The target is the N-terminal part of Rnk from Vibrio, possibly a single domain of the protein, and the binder is a nanobody; residues are numbered sequentially along each chain shown.

Target sequence: MPKSITITTVDYQHISSLLDNMPTLTEDMTQLEDEINRAEIVSPHEIKNNIVTMNSTVSFKFTDEDDVIEKILVYPHQVNSNQHISILAPIGMALLGLKIGQSIDWALPNGKRKTIQIIDVIYQPETSIP

Starting binder sequence: QVQLQESGGGLVQAGGSLRLSCAASGSTFNIDAYGWYRQAPGKQREFVAISVRKRTGYAGSVKGRFTISRDNAKNTVYLQMNSLEPEDTAVYYCNVVQNGAEYWGQGTQVTVSA

Here is the predicted structure of the unmutated complex.
């Protein structure tokens, strides 16, 4: 079954605008478009604090490895370090809308498949204090 | 700036339909998104529907029953509400996003009786 995610109205608007401004969509971008078109949409006040949103700091791991990876999920213009993963990168697209403990299959460039599991949502802008 | 005026609210029996309208006026150049939100007594305002250019999205509680549409020539957004339930009773607000700024209407009351 295709991935079903929950996203905020703000993220829906910004991702929609990002995709609409692309002259052509790659296959991965088309998959992102399909995901947001079927997403459950909530206001920022309604989203649960265990869900990966744009600008969240997320820790995750590949289930066959011990290392936990920490990244900030961002829009392309926000990328300025190796701590950032763009929403347009394949891993970035996979992380959006997942919740703590959820796993998803991810295909490596070499054709092997790995499972990504969300360990924590360390920072979520929607529920953090100012 | 953008001014918004909602209309079409009222009293309807469960199972019925209403169509809300929201007319935008003023500096309506390049509106990014139209939205509908609602607020029931004692509750926080919640998302109902959004239109971003050609895309539409809905809250899970209204998906399949409500339809957002827009008429760009009239700078108007609509919310067609079918199969109404008492839980849909709320003040419904129109929202516009333009150049990152949000504008809100005054709201229109929808009351669904059992």
């Amino acid at each position: 079954m295709p991935k079903s995610i929950t996203i905020t109205t703000v993220d829906y608007q910004h991702i929609s605008s990002l995709l609409d401004n692309m002259p052509t969509l790659t296959e991965d971008m088309t998959q992102l478009e399909d995901e947001i078109n079927r997403a459950e949409i909530v206001s920022p006040h309604e989203i649960k604090n265990n869900i990966v949103t744009m600008n969240s700091t997320v820790s995750f791991k590949f289930t066959d490895e011990d290392d936990v990876i920490e990244k900030i999920l961002v829009y392309p213009h926000q990328v300025n370090s190796n701590q950032h993963i763009s929403i347009l990168a394949p891993i970035g697209m996979a992380l959006l809308g997942l919740k703590i403990g959820q796993s998803i299959d991810w295909a490596l460039p070499n054709g092997k498949r790995k499972t990504i599991q969300i360990i924590d949502v360390i920072y979520q802008p929607e529920t953090s204090i100012p | 700036q953008v001014q918004l005026q909602e209309s079409g609210g009222g009293l309807v029996q469960a199972g019925g339909s209403l169509r809300l309208s929201c007319a935008a006026s003023g500096s309506t150049f390049n509106i990014d998104a139209y939205g509908w939100y609602r607020q029931a007594p004692g509750k926080q305002r919640e998302f109902v529907a959004i239109s971003v250019r050609k895309r539409t999205g809905y809250a899970g509680s209204v998906k399949g029953r409500f339809t957002i549409s827009r008429d760009n020539a009239k700078n108007t957004v609509y919310l067609q509400m079918n199969s109404l339930e008492p839980e849909d009773t709320a003040v419904y607000y129109c929202n516009v996003v333009q150049n990152g700024a949000e504008y809100w209407g005054q709201g229109t009351q929808v009351t669904v009786s059992a």

All structures and outcomes here are computed, not measured: they are what a structure prediction model leads us to expect, and real binding may differ.

Trial 1 starts from this nanobody. For the Val52→Lys/Gly57→Val/Tyr58→Met variant, binding to the target probably deteriorates sharply, so the starting design remains the current lead. All three residues sit in CDR2. In the lead, binder Val52 lies against target Tyr12, Gln13 and Ser16, while Gly57 and Tyr58 make only slight contact around Ile41. The variant gives no reliable placement on the target, so there are no new contacts to read. Lysine puts a charge where a nonpolar side chain had been, which may be costly, but the three substitutions cannot be separated.

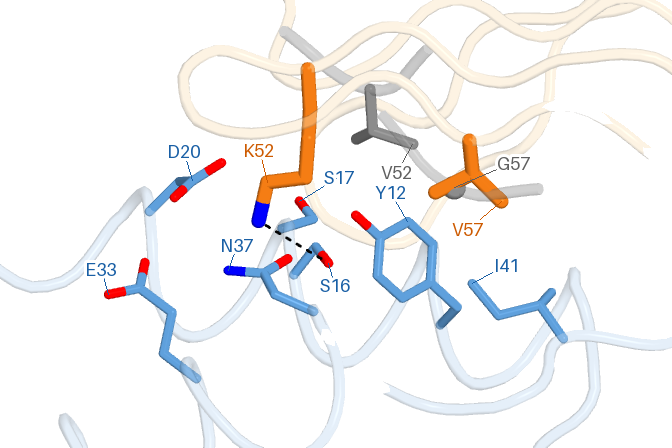
Binder substitutions Val52→Lys and Gly57→Val near target residues Tyr12, Asp20, Glu33 and Ile41, with the old side chains in gray, the new ones in orange and the target in blue. Only one of the repeated predictions is pictured each time, with dashes for its possible hydrogen bonds; the discussion ignores those that don't recur across predictions.

Trial 2 makes one substitution, also in CDR2. With Ala59→Leu, the binder is expected to bind the target far less readily, and the current lead stays. Ala59 has only a light touch on target Ile41. Leucine is also nonpolar but considerably larger, so crowding at this edge is a plausible reason. The model no longer settles on a dependable pose, which leaves that as an inference.

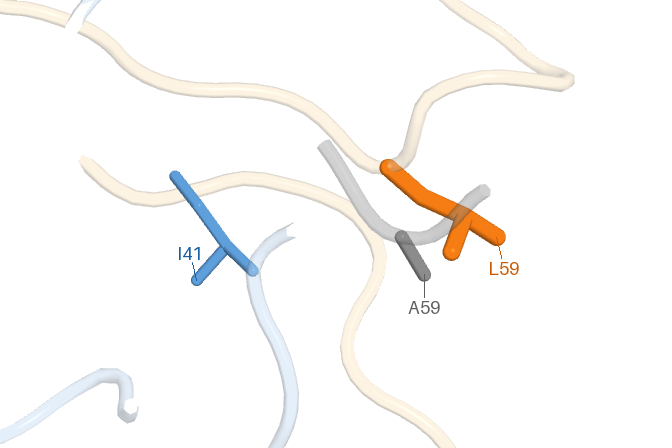
Binder substitution Ala59→Leu beside target Ile41.

Trial 3 combines a CDR1 change with two in CDR2. Due to Ala33→Leu/Ile50→Phe/Gly57→Ile, the predicted interaction is badly undermined, and the lead is unchanged. Before the substitutions, binder Ala33 rests on target Gln13, Ile50 rests on Tyr12, and Gly57 lightly meets Tyr12 and Ile41. Each replacement is bulkier than the original. Together they may overfill the space, but with no trustworthy pose the trial cannot say which one matters.

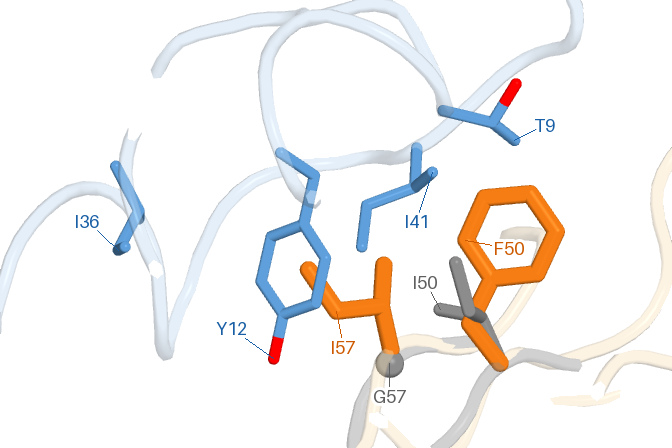
Binder substitutions Ile50→Phe and Gly57→Ile, laid onto the earlier design's pose, near target Thr9, Tyr12, Ile36 and Ile41.

Trial 4 keeps the positive charge at a CDR2 position and changes its carrier. For the Lys54→Arg variant, binding to the target probably persists at about the same level, so the substitution is not carried forward. Lys54 has no steady partner on the target, whereas Arg54 forms a salt bridge with target Asp20. Binder Arg53 already pairs with Asp20 in the lead, so a second positive charge there may simply add little.

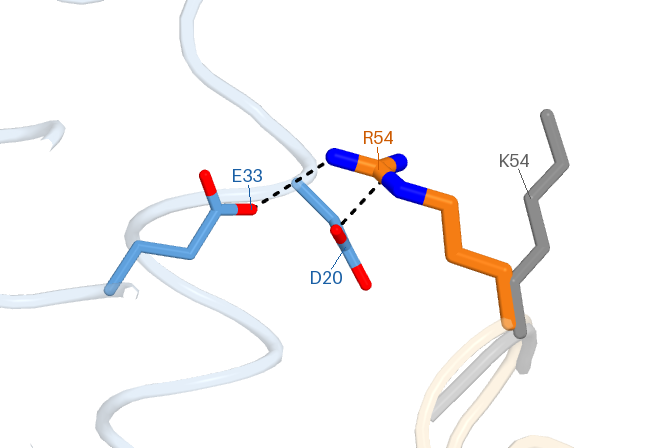
Binder substitution Lys54→Arg near target Asp20 and Glu33.

Trial 5 returns to position 57, this time alone. With Gly57→Ile, the binder is expected to bind the target more readily, and this variant becomes the current lead. Glycine has no side chain to offer; isoleucine rests against target Tyr12 and Ile41, and a nonpolar contact of this kind is a likely contributor. The pose also shifts. Binder Tyr37 now hydrogen-bonds to target Thr9 and Gln13, the two Glu46 residues, one on each chain, no longer sit close with like charges, and binder Arg55 gives up its salt bridge with Asp20. The same isoleucine was present in trial 3, so it is unlikely to be what spoiled that combination by itself.

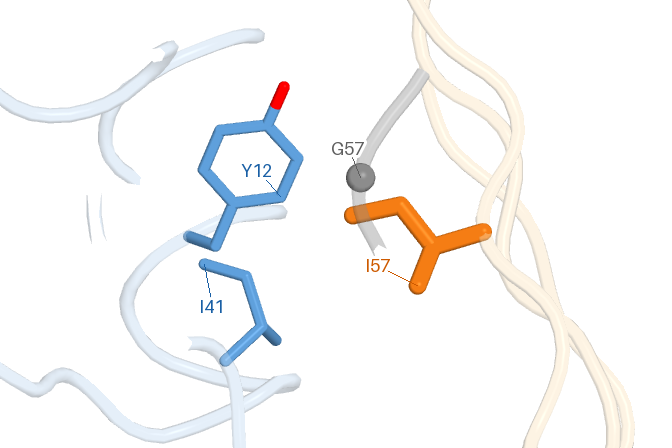
Binder substitution Gly57→Ile against target Tyr12 and Ile41.

Trial 6 repeats the trial 4 substitution on the new lead. Due to Lys54→Arg, the predicted interaction is heavily undermined, and the lead stays as it is. In the shifted pose Lys54 already has a salt bridge with target Glu33. Arg54 keeps it, adds one with Asp34 and lies against Glu33, while binder Phe47 loses a backbone hydrogen bond to Ser43. These contacts do not explain so large a drop: on paper, the arginine looks better connected than the lysine.

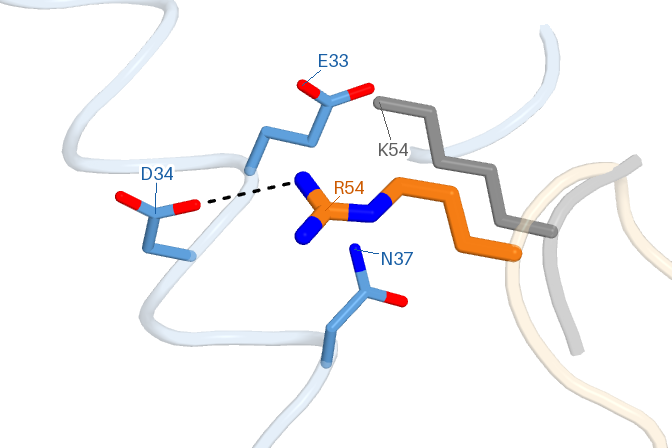
Binder substitution Lys54→Arg near target Glu33, Asp34 and Asn37.

Trial 7 moves to CDR3. For the Gly100→Asp variant, binding to the target probably deteriorates, and the substitution is left out. Gly100 only brushes target His14 and His77. Asp100 gains a hydrogen bond to His77 and rests against it, yet the prediction is poorer. The contacts offer no clear reason.

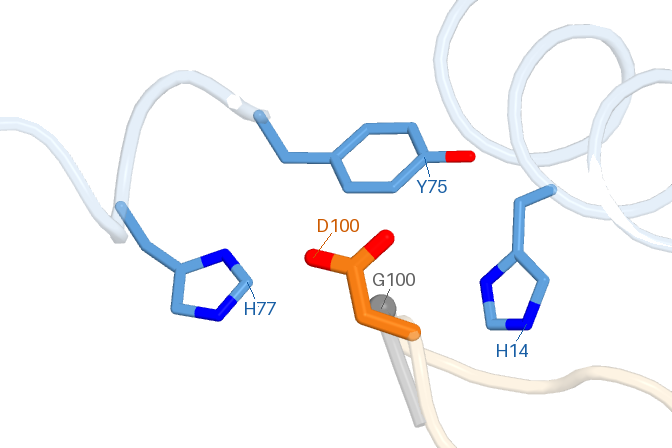
Binder substitution Gly100→Asp near target His14, Tyr75 and His77.

Trial 8 touches all three CDRs at once. With Tyr34→Asn/Ile50→Met/Gly100→Arg, the binder is expected to bind the target far less readily, and the current lead holds. In that lead, the backbone of Tyr34 hydrogen-bonds to target Gln13, Ile50 is in contact with Thr9, Tyr12 and Gln13, and Gly100 is marginal. No pose can be relied on for the variant. Asparagine is smaller and more polar than tyrosine, and arginine brings bulk and charge in place of glycine, but nothing here tells their effects apart from that of methionine.

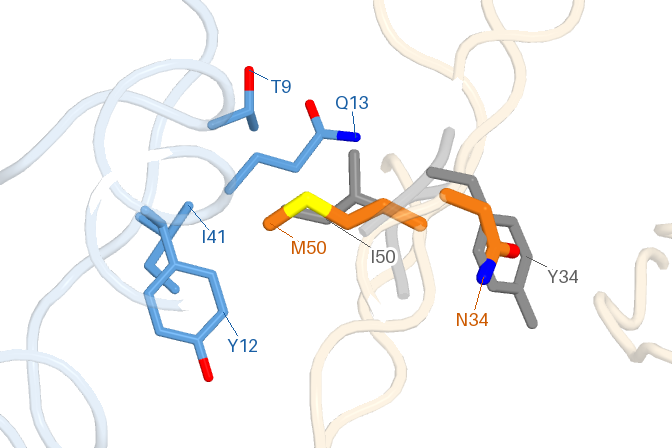
Binder substitutions Tyr34→Asn and Ile50→Met near target Thr9, Tyr12, Gln13 and Ile41.

Trial 9 rewrites three neighbouring CDR2 residues. Due to Val52→Thr/Arg53→Asn/Lys54→Arg, the predicted interaction is reinforced, and all three substitutions enter the current lead. Thr52 still rests on target Tyr12 and Ser16 and adds a hydrogen bond to Tyr12. Asn53 exchanges a salt bridge with Asp20 for a hydrogen bond. Arg54 keeps the salt bridge with Glu33 and also lies against Asn37. Elsewhere, the Arg55 side chain reaches the backbone of target Ala39. Lys54→Arg alone fares very poorly in trial 6, so the gain appears to depend on its new neighbours; which of them matters more is not isolated. One possibility is that removing the charge at position 53 eases repulsion between adjacent arginines.

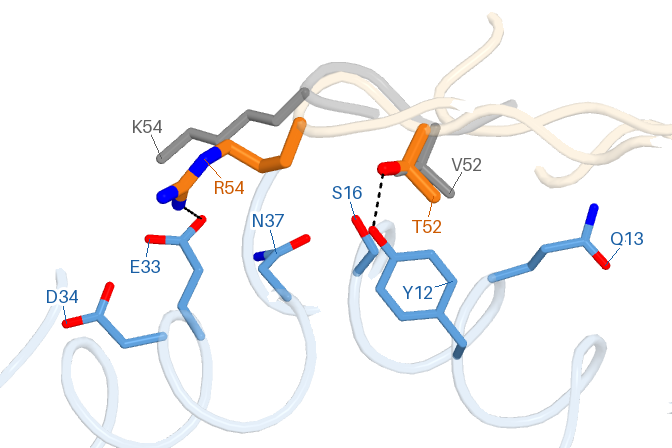
Binder substitutions Val52→Thr and Lys54→Arg near target Tyr12, Ser16, Glu33 and Asn37.

Trial 10 is a single change in CDR3. For the Asn99→Pro variant, binding to the target probably improves, and it becomes the current lead. Asn99 makes only faint contact with target Ser17 and Asn21, while the proline ring rests on Asn21. Binder Asp32 loses its hydrogen bonds to those same two target residues. The firmer contact from the less polar side chain may outweigh that loss.

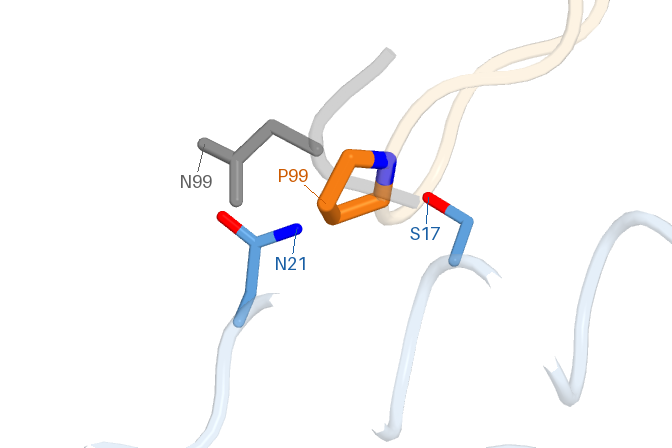
Binder substitution Asn99→Pro near target Ser17 and Asn21.

Trial 11 adds a small polar side chain in CDR1. With Gly35→Ser, the binder is expected to bind the target less readily, so the lead is kept. Gly35 sits lightly by target Gln13; Ser35 hydrogen-bonds to it, and binder Asp32 recovers its hydrogen bonds to Ser17 and Asn21. In exchange, the Tyr34 backbone loses its hydrogen bond to Gln13 and Tyr37 loses its contact with Thr9. Even a small added side chain may disturb these neighbours.

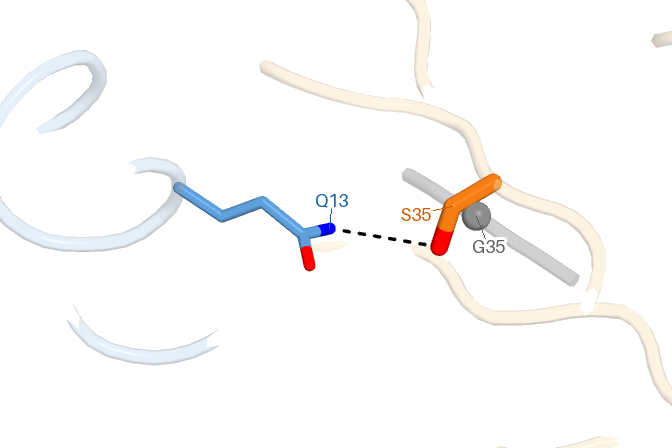
Binder substitution Gly35→Ser beside target Gln13.

Trial 12 tests position 50 by itself. Due to Ile50→Phe, the predicted interaction is severely undermined, and the lead is unchanged. Ile50 lies against target Thr9, Tyr12 and Gln13. With phenylalanine, the model finds no placement it can stand behind. Both side chains are nonpolar, so the greater size of the aromatic ring is the likelier problem. This also makes phenylalanine a plausible culprit in trial 3.

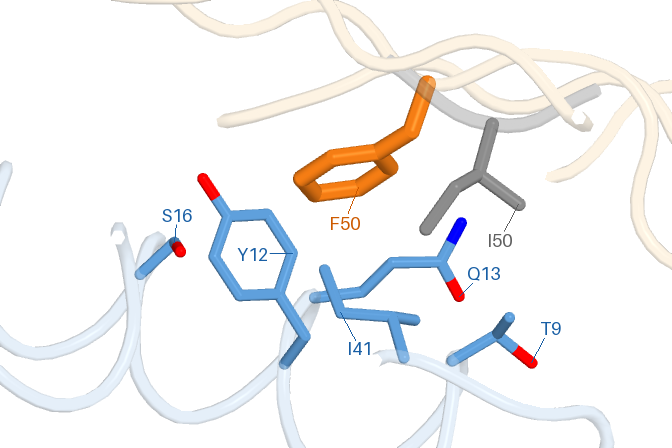
Binder substitution Ile50→Phe near target Thr9, Tyr12, Gln13 and Ile41.

Trial 13 replaces a well-connected CDR2 arginine. For the Arg55→Leu variant, binding to the target probably persists almost unchanged, and the substitution is not carried forward. The Arg55 side chain hydrogen-bonds to the backbone of target Ile36, Asn37 and Ala39, and its own backbone bonds to Tyr12. Leu55 loses all of these but still rests on Tyr12 and Asn37. That shared contact may account for much of what the position contributes.

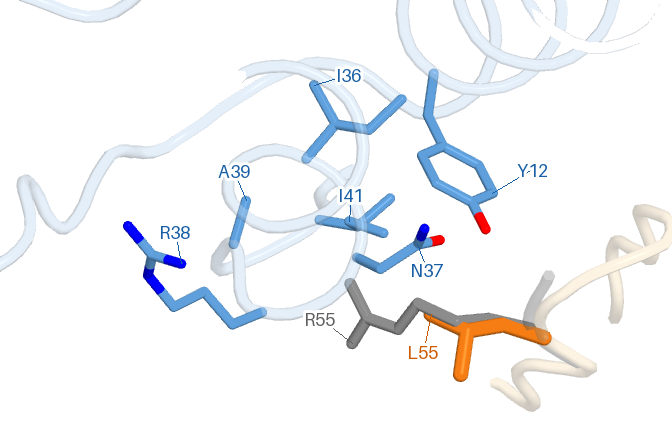
Binder substitution Arg55→Leu near target Tyr12, Ile36, Asn37 and Ala39.

Trial 14 changes one residue in each CDR. With Asp32→Thr/Thr52→Ile/Pro99→Phe, the binder is expected to bind the target far less readily, and the lead remains. Asp32 lies near target Asp20, an unfavourable pairing of like charges that threonine would remove. Thr52→Ile gives up the hydroxyl that bonds to Tyr12, and Pro99→Phe puts a larger ring near Asn21. The variant has no dependable pose, so its decline cannot be assigned to any one of them.

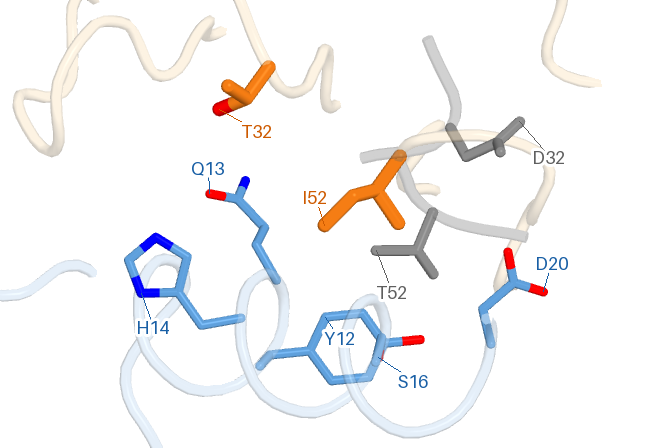
Binder substitutions Thr52→Ile and Asp32→Thr near target Tyr12, Gln13, Ser16 and Asp20.

Trial 15 again spreads its changes over the three CDRs. Due to Asp32→Glu/Arg55→Ile/Asn95→Ser, the predicted interaction is profoundly undermined, and none of them is kept. Glutamate preserves the negative charge near target Asp20, isoleucine removes the hydrogen bonds of Arg55, and serine is a shorter replacement for Asn95, which hydrogen-bonds to Gln13. Once more the pose is unreliable and the cause unresolved. Trial 13 shows only that leucine is tolerated at position 55, not that isoleucine is.

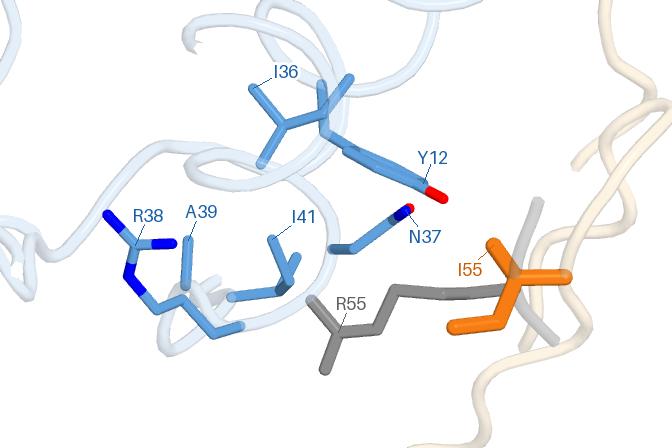
Binder substitution Arg55→Ile, laid onto the earlier design's pose, near target Tyr12, Ile36, Asn37 and Ala39.

Trial 16 swaps a nonpolar CDR3 side chain for a polar one of similar size. For the Val97→Thr variant, binding to the target probably deteriorates, and valine stays. Thr97 keeps the contact with target Gln13 and His14 and adds a hydrogen bond to Gln13. As in trial 11, Asp32 regains its bonds to Ser17 and Asn21 while the Tyr34 backbone loses its bond to Gln13. The added polarity may cost more than the new bond returns.

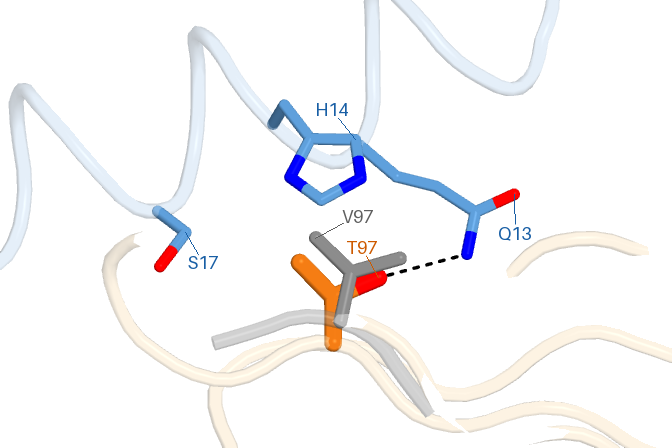
Binder substitution Val97→Thr near target Gln13, His14 and Ser17.

Trial 17 revisits position 100 on the current lead. With Gly100→Asp, the binder is expected to bind the target about as before, so glycine is retained. The Asp100 backbone hydrogen-bonds to target His77 and the residue rests against it, with further new bonds from binder Gln44, Val97 and Gln98. These extra contacts bring no clear predicted benefit, and the reason is not evident.

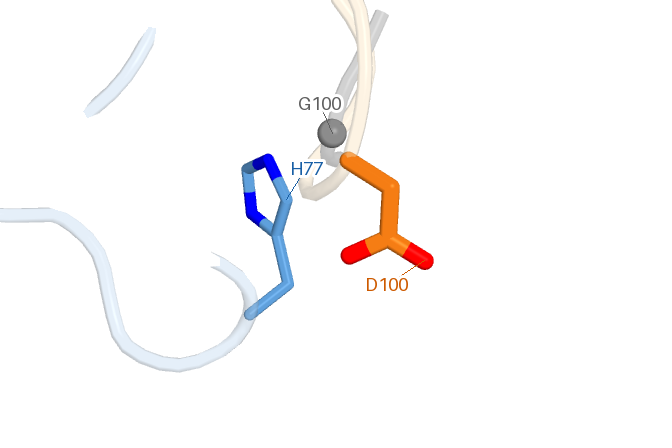
Binder substitution Gly100→Asp beside target His77.

The overall best is therefore the trial 10 design, which carries Val52→Thr, Arg53→Asn, Lys54→Arg, Gly57→Ile and Asn99→Pro. It is predicted to bind far better than the starting nanobody.

Final binder sequence: QVQLQESGGGLVQAGGSLRLSCAASGSTFNIDAYGWYRQAPGKQREFVAISTNRRTIYAGSVKGRFTISRDNAKNTVYLQMNSLEPEDTAVYYCNVVQPGAEYWGQGTQVTVSA

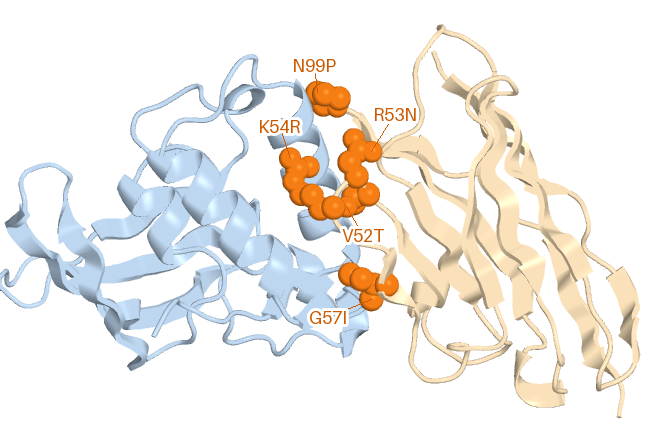
The whole final complex, with the target in pale blue, the binder in pale orange and the side chains that differ from the start as orange spheres.

What this target wants, as far as the predictions go, is a CDR2 that fits closely over the helix around Tyr12, Gln13 and Ser16, with support from CDR1 and CDR3. At position 50 they favor isoleucine, and phenylalanine is to be avoided. Position 57 gains from isoleucine against Tyr12 and Ile41, while position 59 should stay small. Threonine, asparagine and arginine at 52, 53 and 54 work as a set: the arginine meets the acidic Asp20 and Glu33, but it is not a safe substitution in every context. Position 55 accepts arginine or leucine.

In CDR1, glycine is preferred at 35. In CDR3, the predictions favor valine at 97 and proline at 99, and they give no reason to replace Gly100 with aspartate. Positions 32, 34 and 95 change only within failing combinations, so their own preferences remain open. The broader caution is that an added hydrogen bond or salt bridge is not a gain in itself: several substitutions here make one and are still predicted to bind no better, or worse.